Client: The target is the Ig-like V-type domain of human hepatic and glial cell adhesion molecule.

Target sequence: VNITSPVRLIHGTVGKSALLSVQYSSTSSDRPVVKWQLKRDKPVTVVQSIGTEVIGTLRPDYRDRIRLFENGSLLLSDLQLADEGTYEVEISITDDTFTGEKTINLTVD

Starting minibinder: QESLEEIFENVLEELEELAKNMSLSQAELFFNNIIDTMREMAEDDDELMEKFKERVDEILEALQ

Backbone model:
Amino acid sequence: VNITSPVRLIHGTVGKSALLSVQYSSTSSDRPVVKWQLKRDKPVTVVQSIGTEVIGTLRPDYRDRIRLFENGSLLLSDLQLADEGTYEVEISITDDTFTGEKTINLTVD
Amino acid sequence: QESLEEIFENVLEELEELAKNMSLSQAELFFNNIIDTMREMAEDDDELMEKFKERVDEILEALQ
């Protein structure tokens, strides 16, 4: 899986939204497994999905603030200062031997 | 909370700045992907999508 995005840093504002924009390509047409993490001392899973179907239960602090899109992009709404950090997306597909990885930095003021 | 139109405008503002460091072909691909994402959010609001697409065209034209 090849993940592309020209976005390296997004400047967010408290109470606004940030779109962590990516796209992916693969030789497979199967549904992707997508995982977004906030990379801290201990990574925090923001969301994980198969296609656009979220797996498991979102953390309470993300539950009403996250939207995942078909291209792998993540919208984080009602930004808080604690949302600042480095986000990593991983995208894998059963018939593709590479897991795609990309990071985007978010500042919140 | 933030309206959908405000989200679109904020997204466009940030992306316009980023596009200054892209080639025209990179910017076209990038904004086409953003249009698809915004369409998911706008659902059946064709008026908002047309407004958004016009803004994208203006940004791309300014890069030429």

Consultant: Every structure, gain, loss and neutral result here is computed rather than measured.

Client: Binder Glu40 lies against target Phe69 and Glu70, and hydrogen-bonds with Arg67 and Glu70's backbone. Does E40S undermine the starting design?

Consultant: Yes, the prediction is worse, so the start remains our template. No reliable pose emerges; serine is probably too short to cover Phe69.

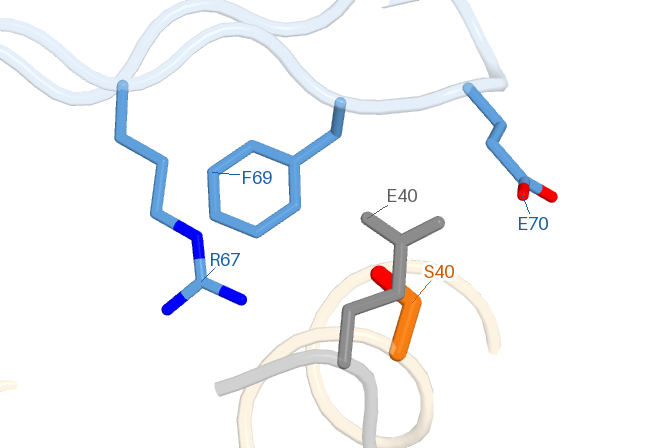
E40S, with the old side chain gray, the new one orange, and target Arg67, Phe69 and Glu70 blue. In every panel, a dashed line is a polar contact in that particular model; the text counts only contacts that most of the models share.

Client: Leu18, in the binder's first helix, touches target Val7. Does L18F make the binder stick better?

Consultant: Yes, it improves predicted binding and becomes the template. Phe18 still meets Val7, and its larger ring may cover that hydrophobic patch more fully.

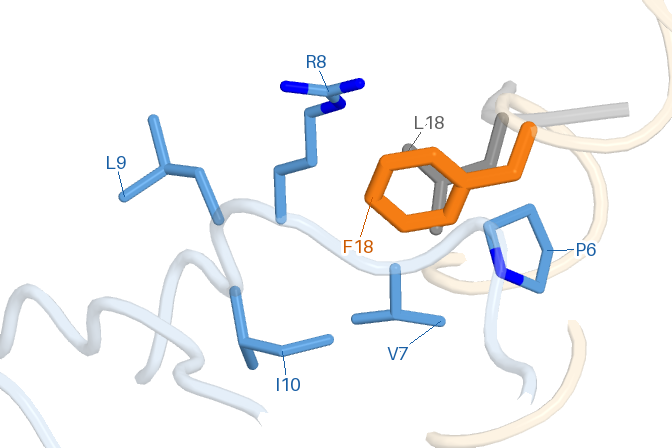
L18F beside target residues Pro6 through Ile10.

Client: Binder Glu2 contacts target Lys16 and Ser17, Val11 meets Leu19, Leu29 grazes Gln23, and Glu40 spans Arg67, Phe69 and Glu70. Verdict on E2T, V11I, L29Y and E40Y?

Consultant: Strongly detrimental in the prediction, with no dependable pose. Losing Glu40 again may contribute, but no substitution is isolated.

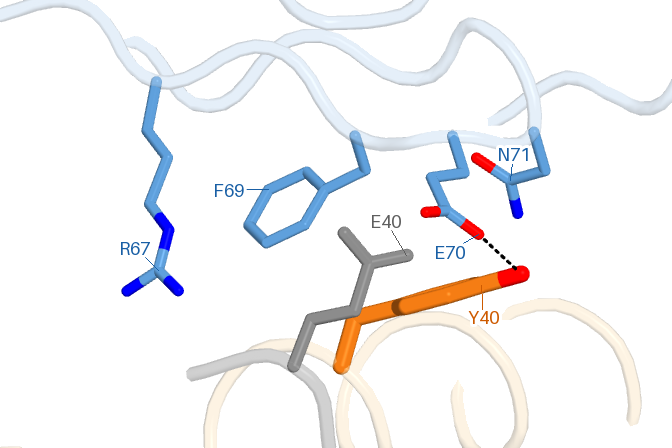
E40Y near target Arg67, Phe69, Glu70 and Asn71.

Client: Would E2P, N10D, A19S and N33D hurt? Binder Glu2 contacts target Lys16 and Ser17, Asn10 brushes Lys16, and Ala19 has no steady partner. Binder Asn33 touches target Gln23 and hydrogen-bonds to Asn71 and Val22's backbone.

Consultant: No, they are predicted to help greatly, and this design becomes the template. Binder Asp10 rests against target Lys16 and Ser17, bonding to the latter's backbone. Pro2 grazes target Ser77, Ser19 stays free, and Asp33 keeps only Gln23.

Binder Glu13 also gains a salt bridge to Lys16, while Glu14 moves from target His11 to Leu19, bonding to its backbone. The first helix may be better anchored, though the four substitutions share the credit.

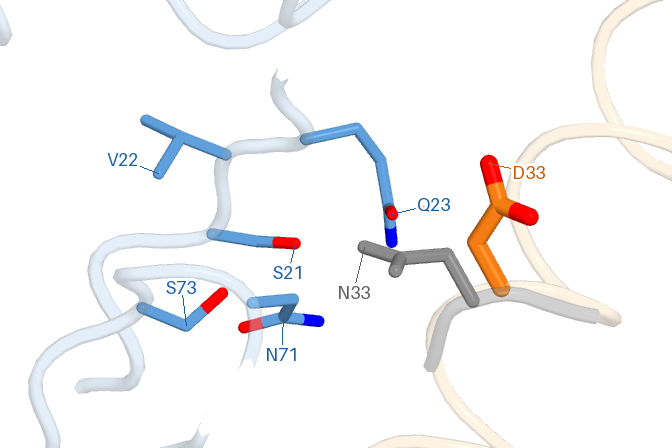
N33D among target Ser21, Val22, Gln23, Asn71 and Ser73.

Client: Would you expect Q1S, D10N, E14Q and F18L to help? Binder Gln1 is free, Asp10 holds target Lys16 and Ser17, Glu14 meets Ile10 and Leu19, and Phe18 covers Val7 and Ile10.

Consultant: No, I expect them to hinder engagement severely. The binder docks differently, with Asn10 unengaged and Gln14 and Leu18 near target Ile55. Altering several anchors together probably disfavors the earlier pose.

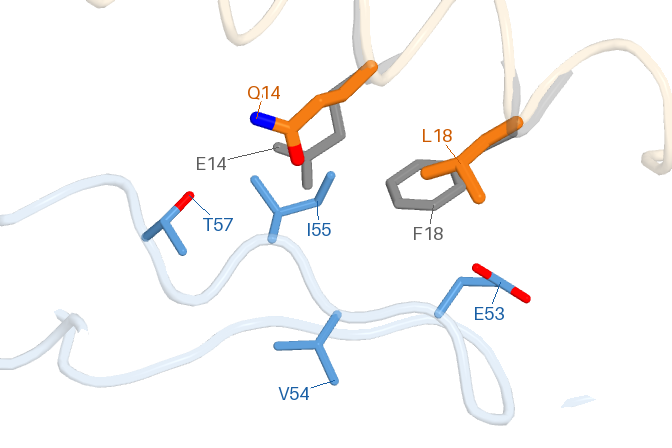
E14Q and F18L near target Glu53, Val54, Ile55 and Thr57, with the old binder overlaid on the new pose.

Client: Binder Glu14 touches target Ile10 and Leu19, and Met41 touches Phe69 and Leu75. Do E14Q and M41L undermine the template?

Consultant: Yes, predicted binding falls. Gln14 keeps the bond to Leu19's backbone, but neither it nor binder Val11 packs against that residue now, and Leu41 meets only Phe69. Poorer coverage of Leu19 may matter, though either substitution could be responsible.

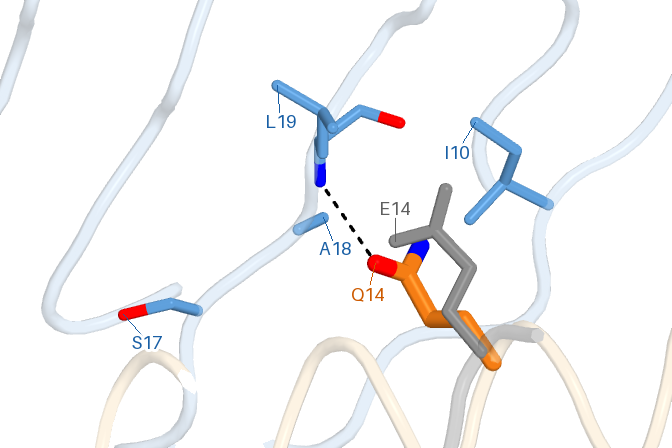
E14Q beside target Ile10, Ser17, Ala18 and Leu19.

Client: Binder Asp10 sits against target Lys16 and Ser17. Does D10N alone make the binder stick better?

Consultant: No, predicted binding is far worse, with no trustworthy pose. Asparagine is similar in size but neutral, suggesting that negative charge beside Lys16 matters.

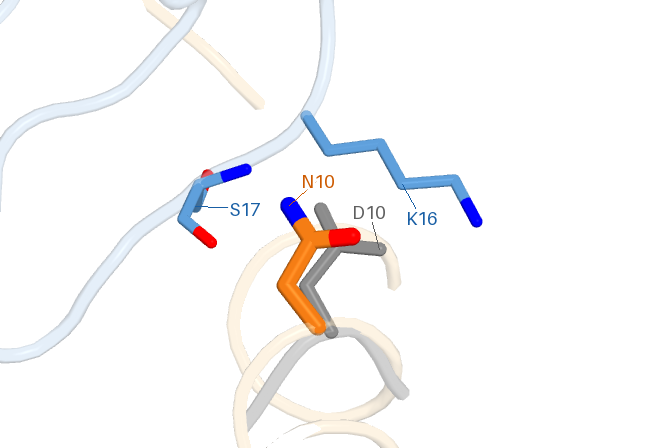
D10N near target Lys16 and Ser17, with the variant overlaid on the earlier pose.

Client: In the binder's second helix, Ile34 touches target Leu19, and Met41 touches Phe69 and Leu75. Verdict on I34V with M41L?

Consultant: Beneficial, by prediction, and this is the new template. Val34 only skims target Leu19 and Ser21, binder Thr37 settles onto Leu19, and Leu41 meets target Arg67 and Phe69. Shorter side chains may seat the helix better, but their effects are not separated.

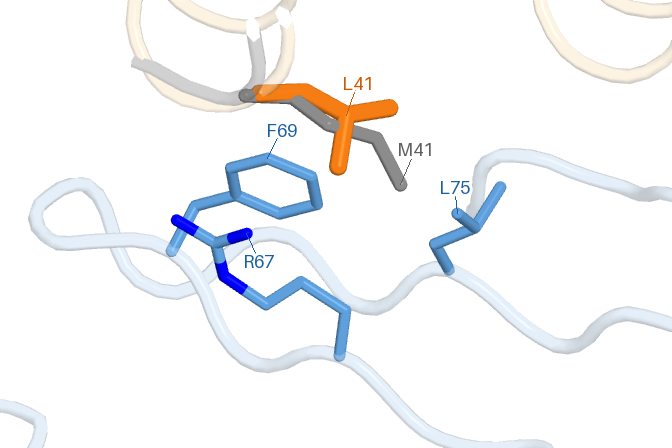
M41L beside target Arg67, Phe69 and Leu75.

Client: Glu50, in the binder's third helix, has no lasting target contact. Would E50N hurt?

Consultant: No, no real effect is predicted, and the template keeps Glu50. Asn50 also lacks a partner, presumably because it lies outside the interface.

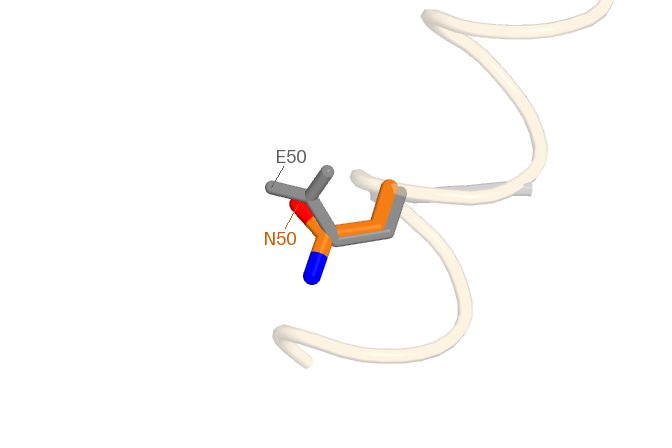
E50N, with no target residue close enough to draw.

Client: Would you expect E14S, D33S, L41I and A62S to help? Binder Glu14 contacts target Ile10 and Leu19, Asp33 meets Gln23, Leu41 meets Arg67 and Phe69, and Ala62 is free.

Consultant: No, modelled engagement is much poorer. The binder relocates: Ser14 has no partner, Ser33 bonds to target Lys35 and Gln48, and Ile41 finds Leu58. Serine may be too short to replace Glu14, though the other substitutions cloud that reading.

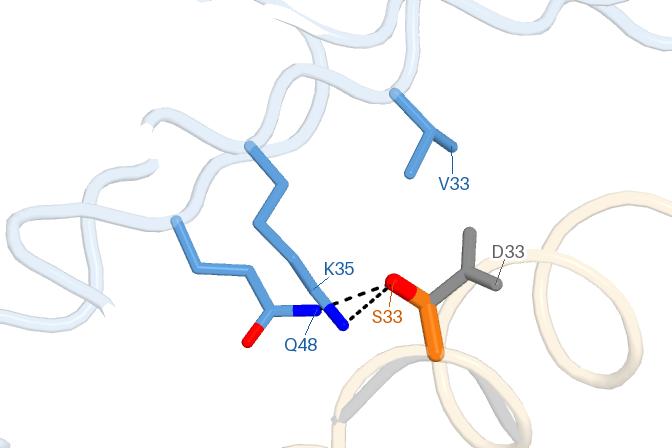
D33S near target Val33, Lys35 and Gln48, with the old binder overlaid on the new pose.

Client: Binder Glu14 lies on target Ile10 and Leu19, bonding to Leu19's backbone. Does E14Q alone undermine the template?

Consultant: Yes, the predicted loss is large. Gln14 retains the bond but packs against target Ala18 instead. Binder Thr37 leaves Leu19, and Glu40 loses its salt bridge to target Arg67. Glutamate seems to seat both helices in a way the amide cannot.

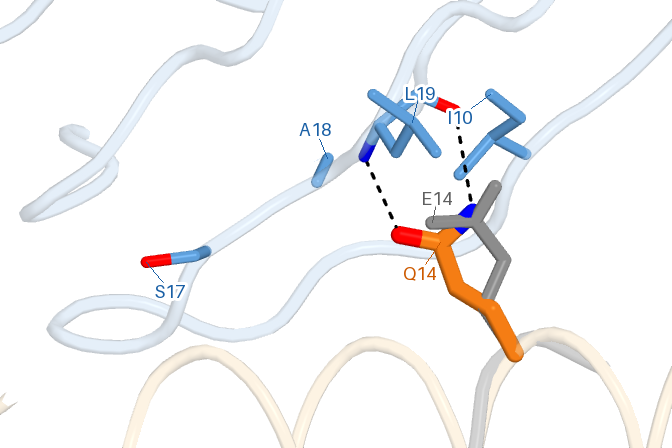
E14Q with target Ile10, Ser17, Ala18 and Leu19.

Client: Binder Glu13 pairs with target Lys16, Glu17 touches His11, Phe18 touches Val7, and Leu41 meets Arg67 and Phe69. Do E13R, E17D, F18L and L41F improve binding?

Consultant: No, predicted binding is much worse. In a different pose, Arg13 and Asp17 are unengaged, Leu18 meets target Glu53, and Phe41 meets Leu58 and Arg59. Reversing the charge beside Lys16 is one plausible cause among several.

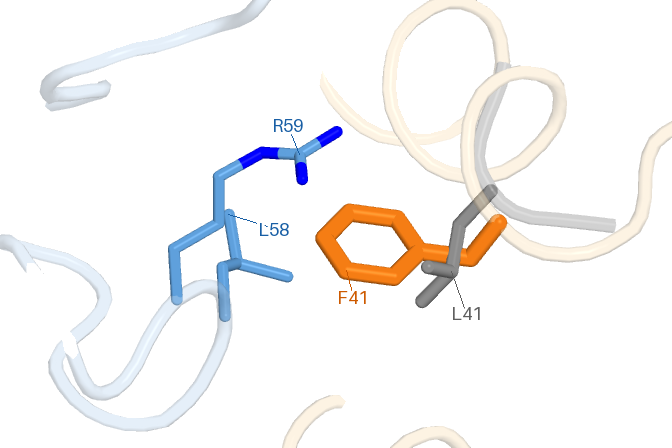
L41F near target Leu58 and Arg59, with the old binder overlaid on the new pose.

Client: Verdict on Q1M, E13D, E14R and T37N? Binder Gln1 grazes target Asp64, Glu13 pairs with Lys16, and Glu14 meets Ile10 and Leu19. Binder Thr37 touches target Leu19 and Phe69 and bonds to Asn71.

Consultant: Highly detrimental, as computed, and no convincing pose forms. Losing Glu14 is a suspect, given E14Q, but the others may contribute.

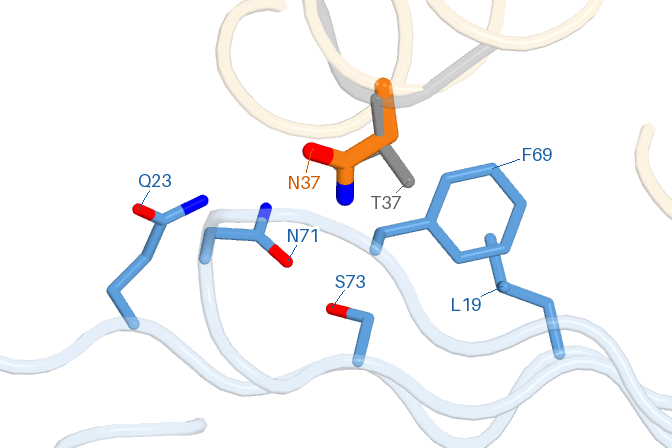
T37N near target Leu19, Phe69 and Asn71, with the variant overlaid on the earlier pose.

Client: Binder Glu17 rests on target His11. Would E17P hurt?

Consultant: Yes, it is predicted to hurt badly. Pro17 loses that contact and the pose shifts, loosening binder Glu14 and Thr37 from target Leu19, and Phe30 from Ser21. Proline lacks a backbone hydrogen-bond donor and probably distorts the first helix.

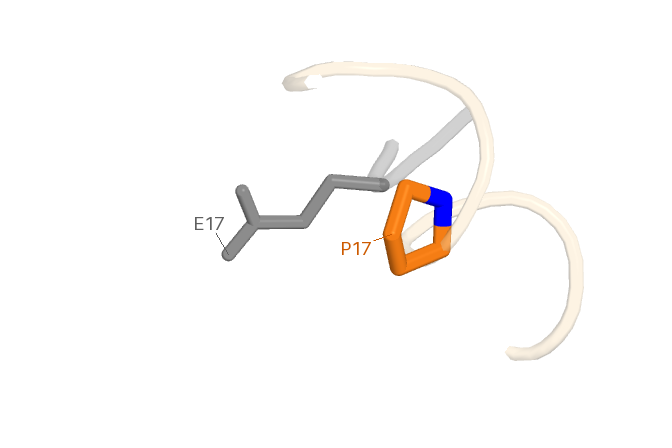
E17P, with the old binder overlaid on the new pose and no target residue close enough to draw.

Client: Binder Glu14 contacts target Ile10 and Leu19, and Glu17 contacts His11. Would you expect E14Q with E17R to help?

Consultant: No, predicted engagement drops sharply. Arg17 only brushes His11, and binder Thr37 again loses Leu19, as Glu40 loses its salt bridge. This echoes E14Q alone, so arginine's own effect is unclear.

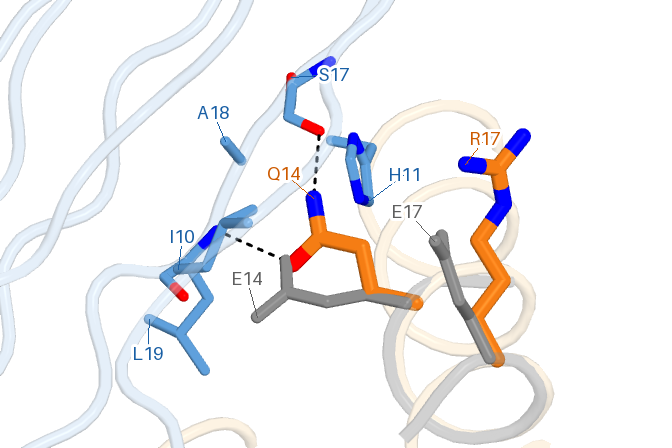
E14Q and E17R near target Ile10, His11, Ala18 and Leu19.

Client: Phe30, in the binder's second helix, covers target Pro6, Val7 and Ser21. Does F30M undermine the template?

Consultant: Yes, severely, according to the prediction. Met30 keeps Pro6 and Val7 but loses Ser21. Binder Asp33 gains a bond to target Gln23 and Val34 closes onto Leu19, without compensating. A flat, rigid ring probably suits this patch better than a flexible chain.

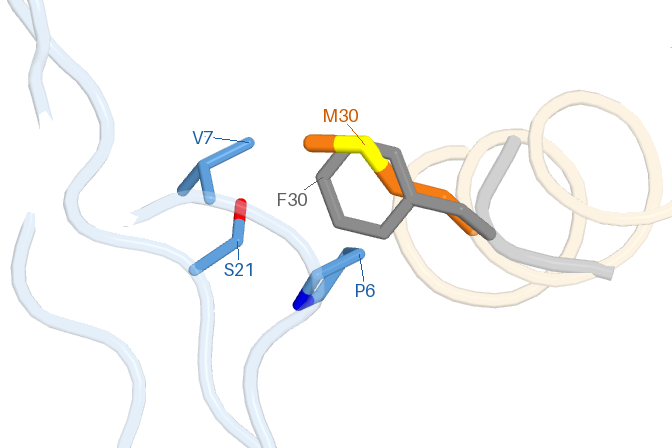
F30M beside target Pro6, Val7 and Ser21.

Client: Which design is best overall?

Consultant: The template carrying E2P, N10D, L18F, A19S, N33D, I34V and M41L. It is predicted to bind far better than the start, with a confidently modelled interface.

Final sequence: QPSLEEIFEDVLEELEEFSKNMSLSQAELFFNDVIDTMRELAEDDDELMEKFKERVDEILEALQ

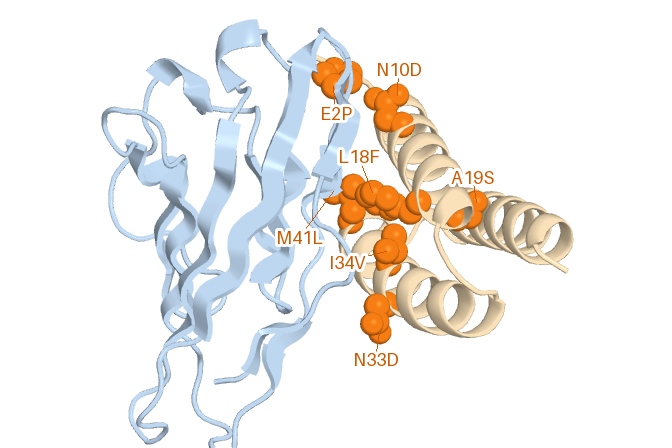
The final complex, with the target pale blue, the binder pale orange, and side chains that differ from the start as orange spheres.

Client: What does this target want from a binder?

Consultant: The predictions favor an acidic first helix: Asp10 at target Lys16 and Ser17, and Glu14 at target Ile10 and Leu19. Even the matching amides fare far worse. Binder Glu13 adds a salt bridge to Lys16, though its value is never isolated. Aromatic rings are favored at binder positions 18 and 30, around target Val7.

Along the second helix, the favored design has a small Val34, Thr37 against target Leu19, Phe69 and Asn71, and a long acidic Glu40 and aliphatic Leu41 over target Arg67 and Phe69. The predictions argue against neutralizing binder Asp10 or Glu14, shortening Glu40 to serine, removing Phe30's ring, or putting proline at position 17.